Antibody mutations against a bacterial HPr domain-containing protein

Target, a bacterial HPr domain-containing protein: MTSKEFVIINPTGFHTRPIRALVDTATDDYPDCEVKIIKGDRSINGKSLIHMLTLGVKYQDKITVEVTGAREVEALDRLGAYLEAIYKE

Starting antibody Fv, numbered sequentially along each chain: VH: QVQLVQSGAEVKKPGSSVKVSCKASGGTFDDLRISWVRQAPGQGLEYLGWIEQLPPFKKYNEKFKGRVTITADKSTSTAYMELSSLRSEDTAVYYCARSNGYDPGERGLEYWGQGTMVTVSS VL: DVVMTQSPLSLPVTLGQPASISCRSSQSLSMSDGNISLYWFQQRPGQSPRRLIYKGSNRDSGVPDRFSGSGSGTDFTLKISRVEAEDVGVYYCMQTGGKPYTFGQGTKLEIK

Modelled complex:
Amino acid sequence: MTSKEFVIINPTGFHTRPIRALVDTATDDYPDCEVKIIKGDRSINGKSLIHMLTLGVKYQDKITVEVTGAREVEALDRLGAYLEAIYKE
Amino acid sequence: QVQLVQSGAEVKKPGSSVKVSCKASGGTFDDLRISWVRQAPGQGLEYLGWIEQLPPFKKYNEKFKGRVTITADKSTSTAYMELSSLRSEDTAVYYCARSNGYDPGERGLEYWGQGTMVTVSS
Amino acid sequence: DVVMTQSPLSLPVTLGQPASISCRSSQSLSMSDGNISLYWFQQRPGQSPRRLIYKGSNRDSGVPDRFSGSGSGTDFTLKISRVEAEDVGVYYCMQTGGKPYTFGQGTKLEIK
Repeated sequence: MTSKEFVIINPTGFHTRPIRALVDTATDDYPDCEVKIIKGDRSINGKSLIHMLTLGVKYQDKITVEVTGAREVEALDRLGAYLEAIYKE
Repeated sequence: QVQLVQSGAEVKKPGSSVKVSCKASGGTFDDLRISWVRQAPGQGLEYLGWIEQLPPFKKYNEKFKGRVTITADKSTSTAYMELSSLRSEDTAVYYCARSNGYDPGERGLEYWGQGTMVTVSS
Repeated sequence: DVVMTQSPLSLPVTLGQPASISCRSSQSLSMSDGNISLYWFQQRPGQSPRRLIYKGSNRDSGVPDRFSGSGSGTDFTLKISRVEAEDVGVYYCMQTGGKPYTFGQGTKLEIK
């Protein structure tokens, strides 16, 4: 298991399009890993689009990504990059 | 619906390079993974690698390490695959393919381009 | 690399009859997240491949319900309940459980 905390720097938060991209990557590229997204005391499945959409990830939120599996280090790096990327919308 | 339109057929000599283009239209290019797959005449399918734009990631099948380069141009919504040091066994139809970046689903080659025949002969 | 083995490699079928294509992987595609990392494609003569089934058993939009995918672990099956003339072509399974992604050798379906 590996984890890292991210502070959301996009002023519009982490919204529908980047959420879908992260969920698709976690689901499609890392079937060998379990992915948890943690915001405060809420812990949700990072492969669940509905849970991710309802989490309400906003500017300056602290989001922890926790990955367990054979490729957990690679997966954490890739999934974290979606949270850190700057989106023009 | 995202459409993928590839560049035309090419005839190349051994030792040279080829660069195949794949233009995407009808969707948001930045969210797309563009994959490359080839098919030698009368044979099955072989995965070459992929590229994503945002955040930027790419991966190659290690069989082709050092010979394949996958790039993209956001301004033209076009992905490119370049294969160098061509050999006769590289003769194949080269496909680009993608999944819908907006629908819940798999990035497993949902939409395919028409294919580009590359013939390597001396 | 994960080896994907299809059988049969050639499948002549009478119109209206069922067809069954087997795909076996060298490692389990029943992944730890509960998903099946197995896909089916159809390539009609002279055309690009078309995805039929994703994640073991899910039909893509526009794929007729006579196509179904099943299986788990290392053994997977694509079934066509009633073969039609338009089903002629080569069928491929593909795995995404290991890198690189790999395909089976293909099964050529013919009428007669």

All structures and outcomes here come from computation, and none from measurement.

Mutant 1. Heavy-chain Gly101 to Val, heavy-chain Asp103 to Gly and light-chain Ser37 to Phe are made together. The starting antibody cannot be placed reliably on the target, so the old contacts are unknown. The mutant is predicted to improve binding greatly and becomes the running best. Light-chain Phe37 rests against target Asp28 and Pro31, the heavy-chain Gly103 backbone hydrogen-bonds to target Asp24, and heavy-chain Val101 makes only glancing contact. Removing a carboxylate near an acidic helix and adding nonpolar surface may both help, but their effects cannot be separated.

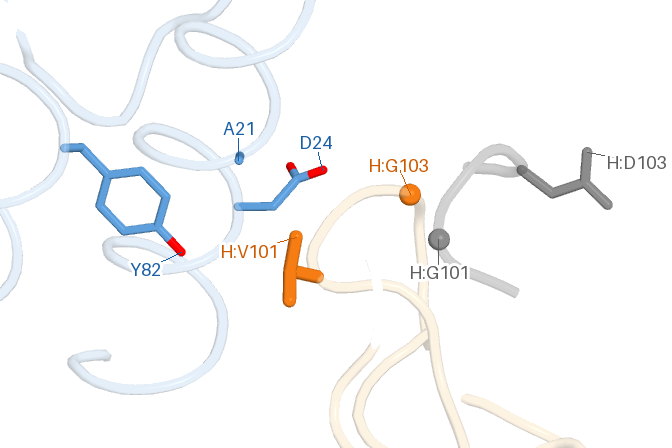
Heavy-chain Gly101 to Val and Asp103 to Gly near target Ala21, Asp24 and Tyr82, with the old antibody overlaid on the new pose (old side chains gray, new orange, target blue). Only one of the repeated predictions is pictured each time, with dashes for its possible hydrogen bonds; the text counts only contacts that most of the models share.

Mutant 2. Heavy-chain Phe57 to Asp replaces a ring lying against target Arg78. Predicted binding weakens sharply. The aspartate forms a salt bridge with that arginine, but heavy-chain Lys59 loses its bridge to target Glu74. The new ion pair probably cannot repay the lost packing and the disturbed neighbor.

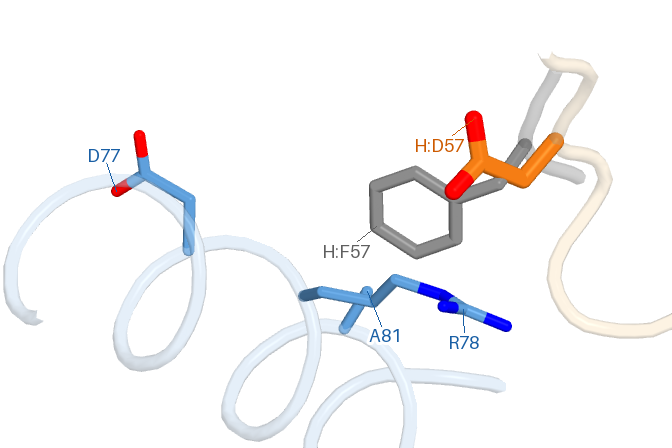
Heavy-chain Phe57 to Asp, beside target Asp77, Arg78 and Ala81.

Mutant 3. Light-chain Gly97 to Phe enlarges a residue that only grazes target Pro31. This is predicted to strengthen binding and is carried forward. The ring settles against the proline, while light-chain Asn35 gains a hydrogen bond to target Asp28. Proline presents a nonpolar face, which a hydrophobic side chain likely covers better than glycine can.

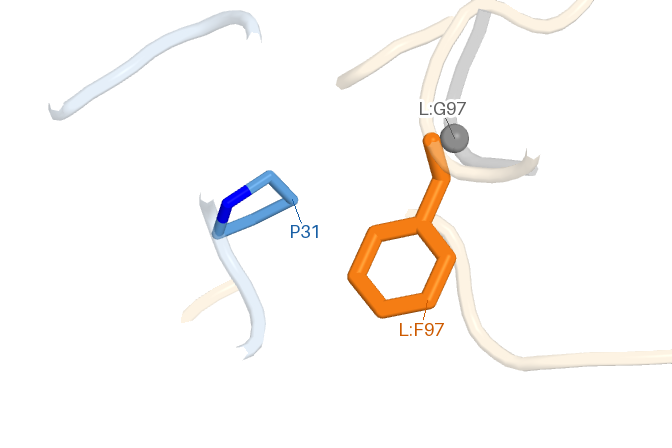
Light-chain Gly97 to Phe, beside target Pro31.

Mutant 4. Light-chain Asn35 to Glu alters the amide that hydrogen-bonds to target Asp28. The mutation is predicted to impair binding severely. Glutamate touches target Thr27, but the hydrogen bond is gone and its charge sits near target Asp28. The likely problem is that a hydrogen-bond donor has become a repelling acid.

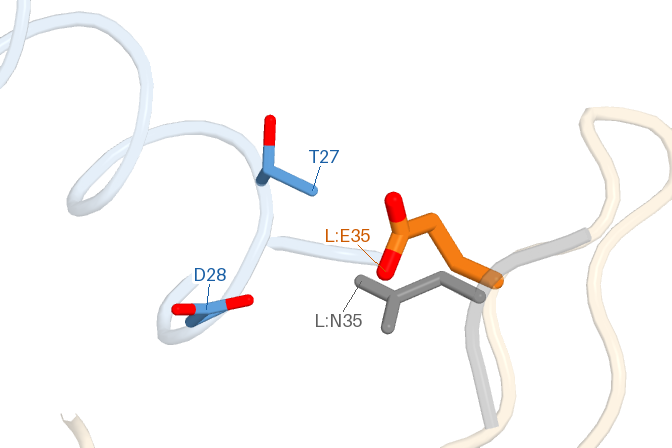
Light-chain Asn35 to Glu, with target Thr27 and Asp28.

Mutant 5. Heavy-chain Trp50 to Arg, heavy-chain Gly103 to Tyr and light-chain Lys55 to Val are combined. The old residues respectively pack against target Arg78, hydrogen-bond through the backbone to target Asp24, and pair with target Asp28. Binding is predicted to weaken greatly. The new arginine bridges to target Asp29 but approaches the positive target Arg78. The tyrosine lacks the backbone bond, and the valine has no lasting contact. Any of these changes could contribute.

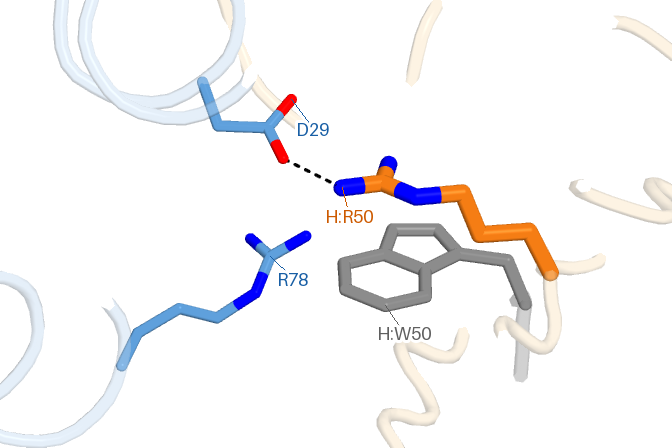
Heavy-chain Trp50 to Arg, with target Asp29 and Arg78.

Mutant 6. Light-chain Phe97 to Leu exchanges the ring covering target Pro31 for a branched side chain. Predicted binding is essentially unchanged, and the running best keeps Phe. Leucine covers the same proline, suggesting that hydrophobic bulk matters here more than aromaticity.

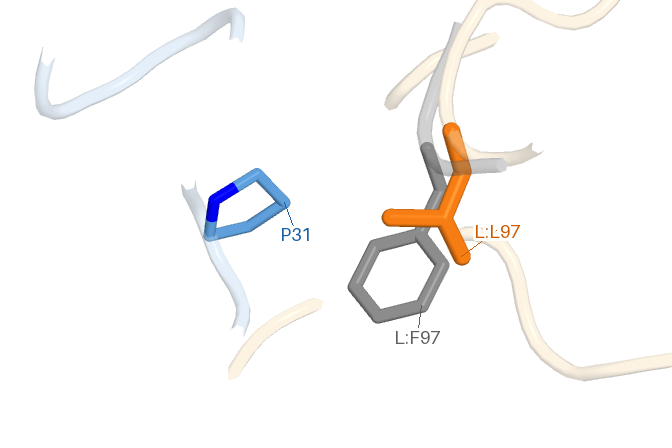
Light-chain Phe97 to Leu, beside target Pro31.

Mutant 7. Heavy-chain Glu106 to Gly removes a side chain that leans on target Asp24, with its charge near both that residue and target Asp28. The mutation is predicted to improve binding and joins the running best. Glycine only brushes target Asp28. Heavy-chain Tyr102 now meets target Asp24, and heavy-chain Asp30 and Leu54 gain backbone hydrogen bonds to target Arg17. Relief of repulsion probably outweighs the glutamate's lost packing.

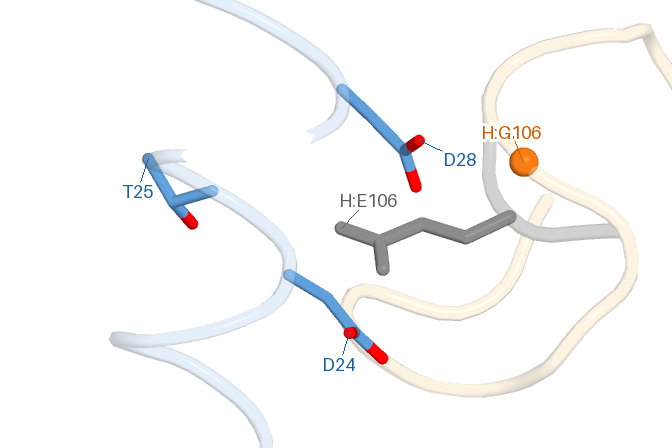
Heavy-chain Glu106 to Gly, near target Asp24, Thr25 and Asp28.

Mutant 8. Heavy-chain Arg107 to Leu changes a residue that hydrogen-bonds to target Thr25, lies against target Asp28 and pairs with target Asp29, though near the positive target Arg78. This is predicted to weaken binding. Leucine contacts both aspartates but offers neither charge nor side-chain hydrogen bonds. Those polar interactions appear to be worth the arginine's repulsion.

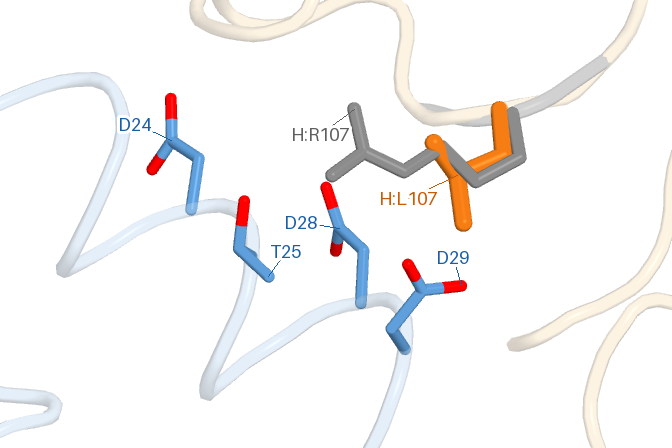
Heavy-chain Arg107 to Leu, with target Asp24, Thr25, Asp28 and Asp29.

Mutant 9. Heavy-chain Phe57 to Arg and Lys59 to Leu accompany light-chain Tyr101 to Leu. Beforehand, the phenylalanine rests on target Arg78, the lysine pairs with target Glu74, and the tyrosine skims target Asp29. The combination is predicted to impair binding. The new arginine bridges to target Asp77 but lies against the like-charged target Arg78, and neither leucine holds a contact. Repulsion and the lost lysine bridge are both plausible causes.

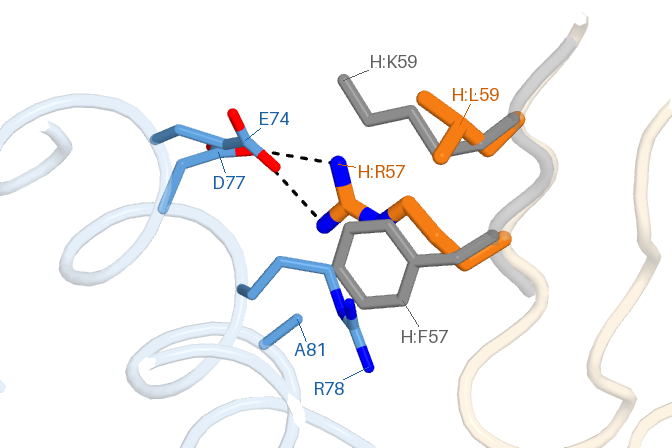
Heavy-chain Phe57 to Arg and Lys59 to Leu, near target Glu74, Asp77 and Arg78.

Mutant 10. Heavy-chain Asp30 to Glu and Phe57 to Leu come with light-chain Asn35 to Gly. The original residues supply, in order, a backbone hydrogen bond to target Arg17, packing against target Arg78 and a hydrogen bond to target Asp28. Modelled binding weakens. Leucine still reaches target Arg78, but both hydrogen bonds disappear. The cost may lie in those bonds, the missing aromatic ring, or both.

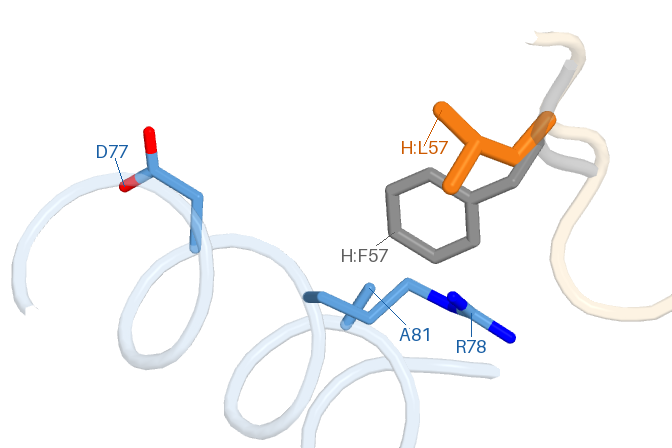
Heavy-chain Phe57 to Leu, beside target Asp77, Arg78 and Ala81.

Mutant 11. Light-chain Lys99 to Ser replaces a residue paired with target Glu74 but close to target Arg71. Little change in binding is predicted, so Lys stays. Serine makes only faint contact with target Arg71. Attraction and repulsion vanish together and may roughly cancel.

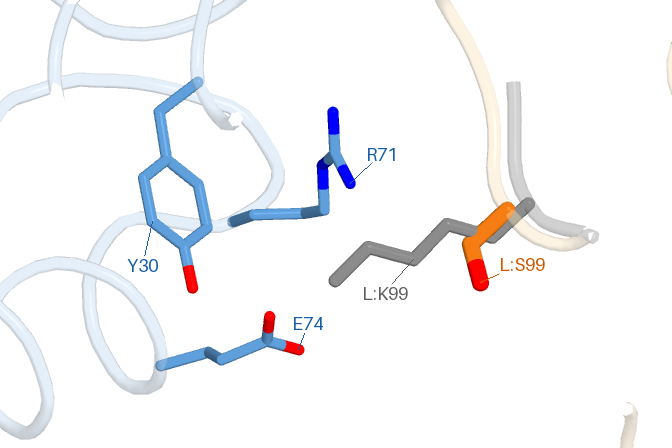
Light-chain Lys99 to Ser, with target Tyr30, Arg71 and Glu74.

Mutant 12. Heavy-chain Glu52 to Gln neutralizes a residue that bridges to target Arg78, hydrogen-bonds to target Tyr82 and sits near target Asp29. Predicted binding stays about level, and Glu is retained. Glutamine preserves the tyrosine bond while shedding both attraction and repulsion, perhaps another even trade. The backbone bonds to target Arg17 also disappear, so they may be dispensable.

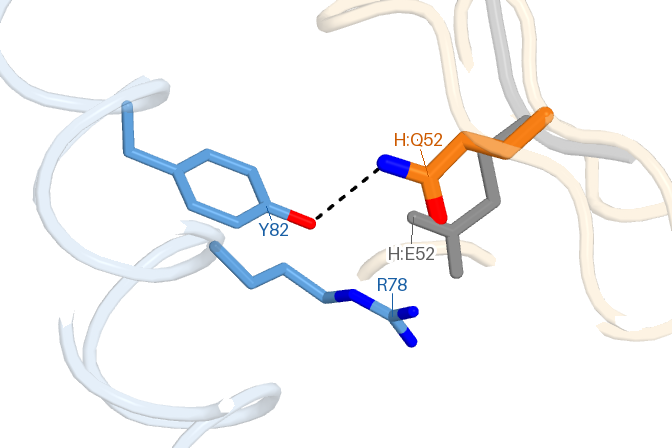
Heavy-chain Glu52 to Gln, with target Arg78 and Tyr82.

Mutant 13. Light-chain Phe37 to Met swaps the ring lying against target Asp28 and Pro31 for a flexible side chain. Binding is predicted to be much the same, and Phe remains. Methionine covers the same residues, so a sizeable nonpolar group seems sufficient.

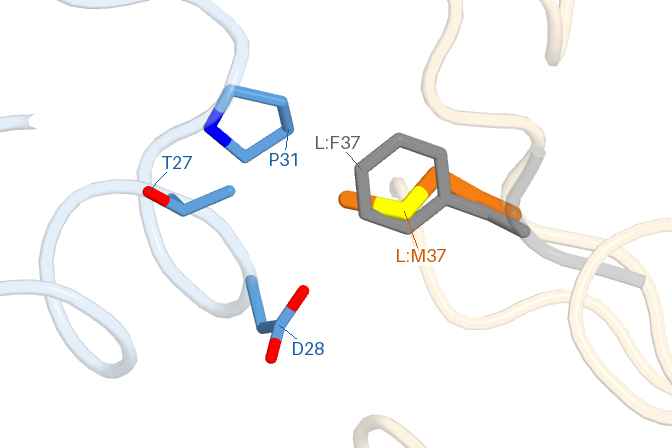
Light-chain Phe37 to Met, near target Thr27, Asp28 and Pro31.

Mutant 14. Heavy-chain Arg33 to Asp, Glu52 to Ala and Gly106 to Tyr are made together. The arginine pairs with target Asp29 near target Arg78, the glutamate engages target Arg78 and Tyr82, and the glycine grazes target Asp28. The set is predicted to impair binding greatly. Both salt bridges are lost, along with the bond to target Tyr82, while the new tyrosine lies across target Asp24 and Asp28. Dismantling the polar network is a likely cause, although the added bulk may also matter.

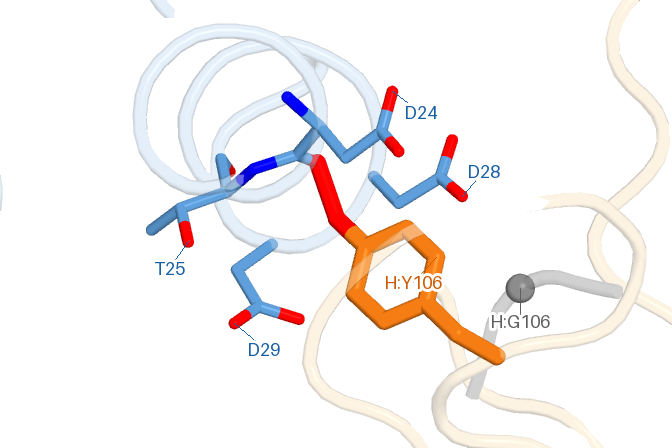
Heavy-chain Gly106 to Tyr, near target Asp24, Thr25, Asp28 and Asp29.

Mutant 15. Heavy-chain Pro55 to Leu and Phe57 to Tyr are joined by light-chain Tyr101 to Arg. The proline sits against target Ala81 and Tyr82, the phenylalanine meets target Arg78, and the old tyrosine skims target Asp29. The mutant is predicted to weaken binding. Both heavy-chain replacements keep their partners, and the new arginine finds no stable one. Elsewhere, the backbone bonds to target Arg17 are lost, and heavy-chain Arg107 shifts its packing from target Asp28 to target Thr25. These contacts do not clearly explain the result.

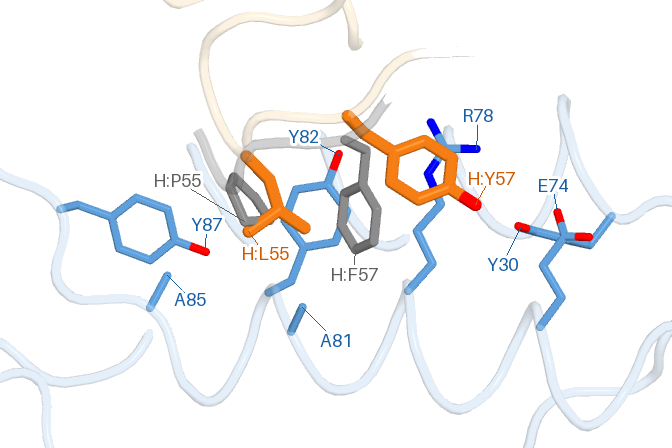
Heavy-chain Pro55 to Leu and Phe57 to Tyr, near target Arg78, Ala81 and Tyr82.

The overall best is mutant 7, which has a confidently modelled interface and is predicted to bind far better than the start. It carries heavy-chain Gly101 to Val, Asp103 to Gly and Glu106 to Gly, with light-chain Ser37 to Phe and Gly97 to Phe.

Final sequence: VH: QVQLVQSGAEVKKPGSSVKVSCKASGGTFDDLRISWVRQAPGQGLEYLGWIEQLPPFKKYNEKFKGRVTITADKSTSTAYMELSSLRSEDTAVYYCARSNVYGPGGRGLEYWGQGTMVTVSS VL: DVVMTQSPLSLPVTLGQPASISCRSSQSLSMSDGNIFLYWFQQRPGQSPRRLIYKGSNRDSGVPDRFSGSGSGTDFTLKISRVEAEDVGVYYCMQTFGKPYTFGQGTKLEIK

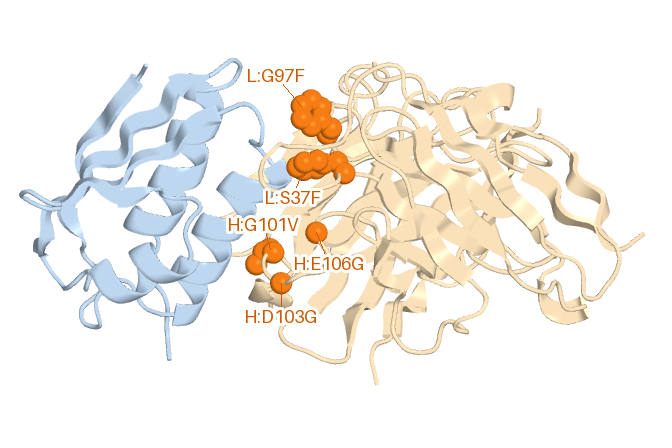
The final complex, with the target pale blue, the antibody pale orange and side chains that differ from the start as orange spheres.

Against this target, the predictions favor positive charges and hydrogen-bond donors facing the acidic stretch of target Asp24, Asp28 and Asp29. Single mutations support heavy-chain Arg107 and light-chain Asn35, while heavy-chain Arg33, heavy-chain Gly103 and light-chain Lys55 have support only from combined mutations. Around target Pro31, they favor hydrophobic side chains: Phe or Leu at light-chain 97, and Phe or Met at light-chain 37. At target Arg78, the favored arrangement is aromatic packing by heavy-chain Phe57 and, less certainly, heavy-chain Trp50. Nearby, heavy-chain Lys59 pairs with target Glu74, and either Glu or Gln at heavy-chain 52 can bond to target Tyr82.

The predictions disfavor acids at light-chain 35 and heavy-chain 106, exchanging the ring at heavy-chain 57 for an acid, and replacing heavy-chain Arg107 with a nonpolar residue. They favor judging each salt bridge together with the charges around it and the packing it displaces.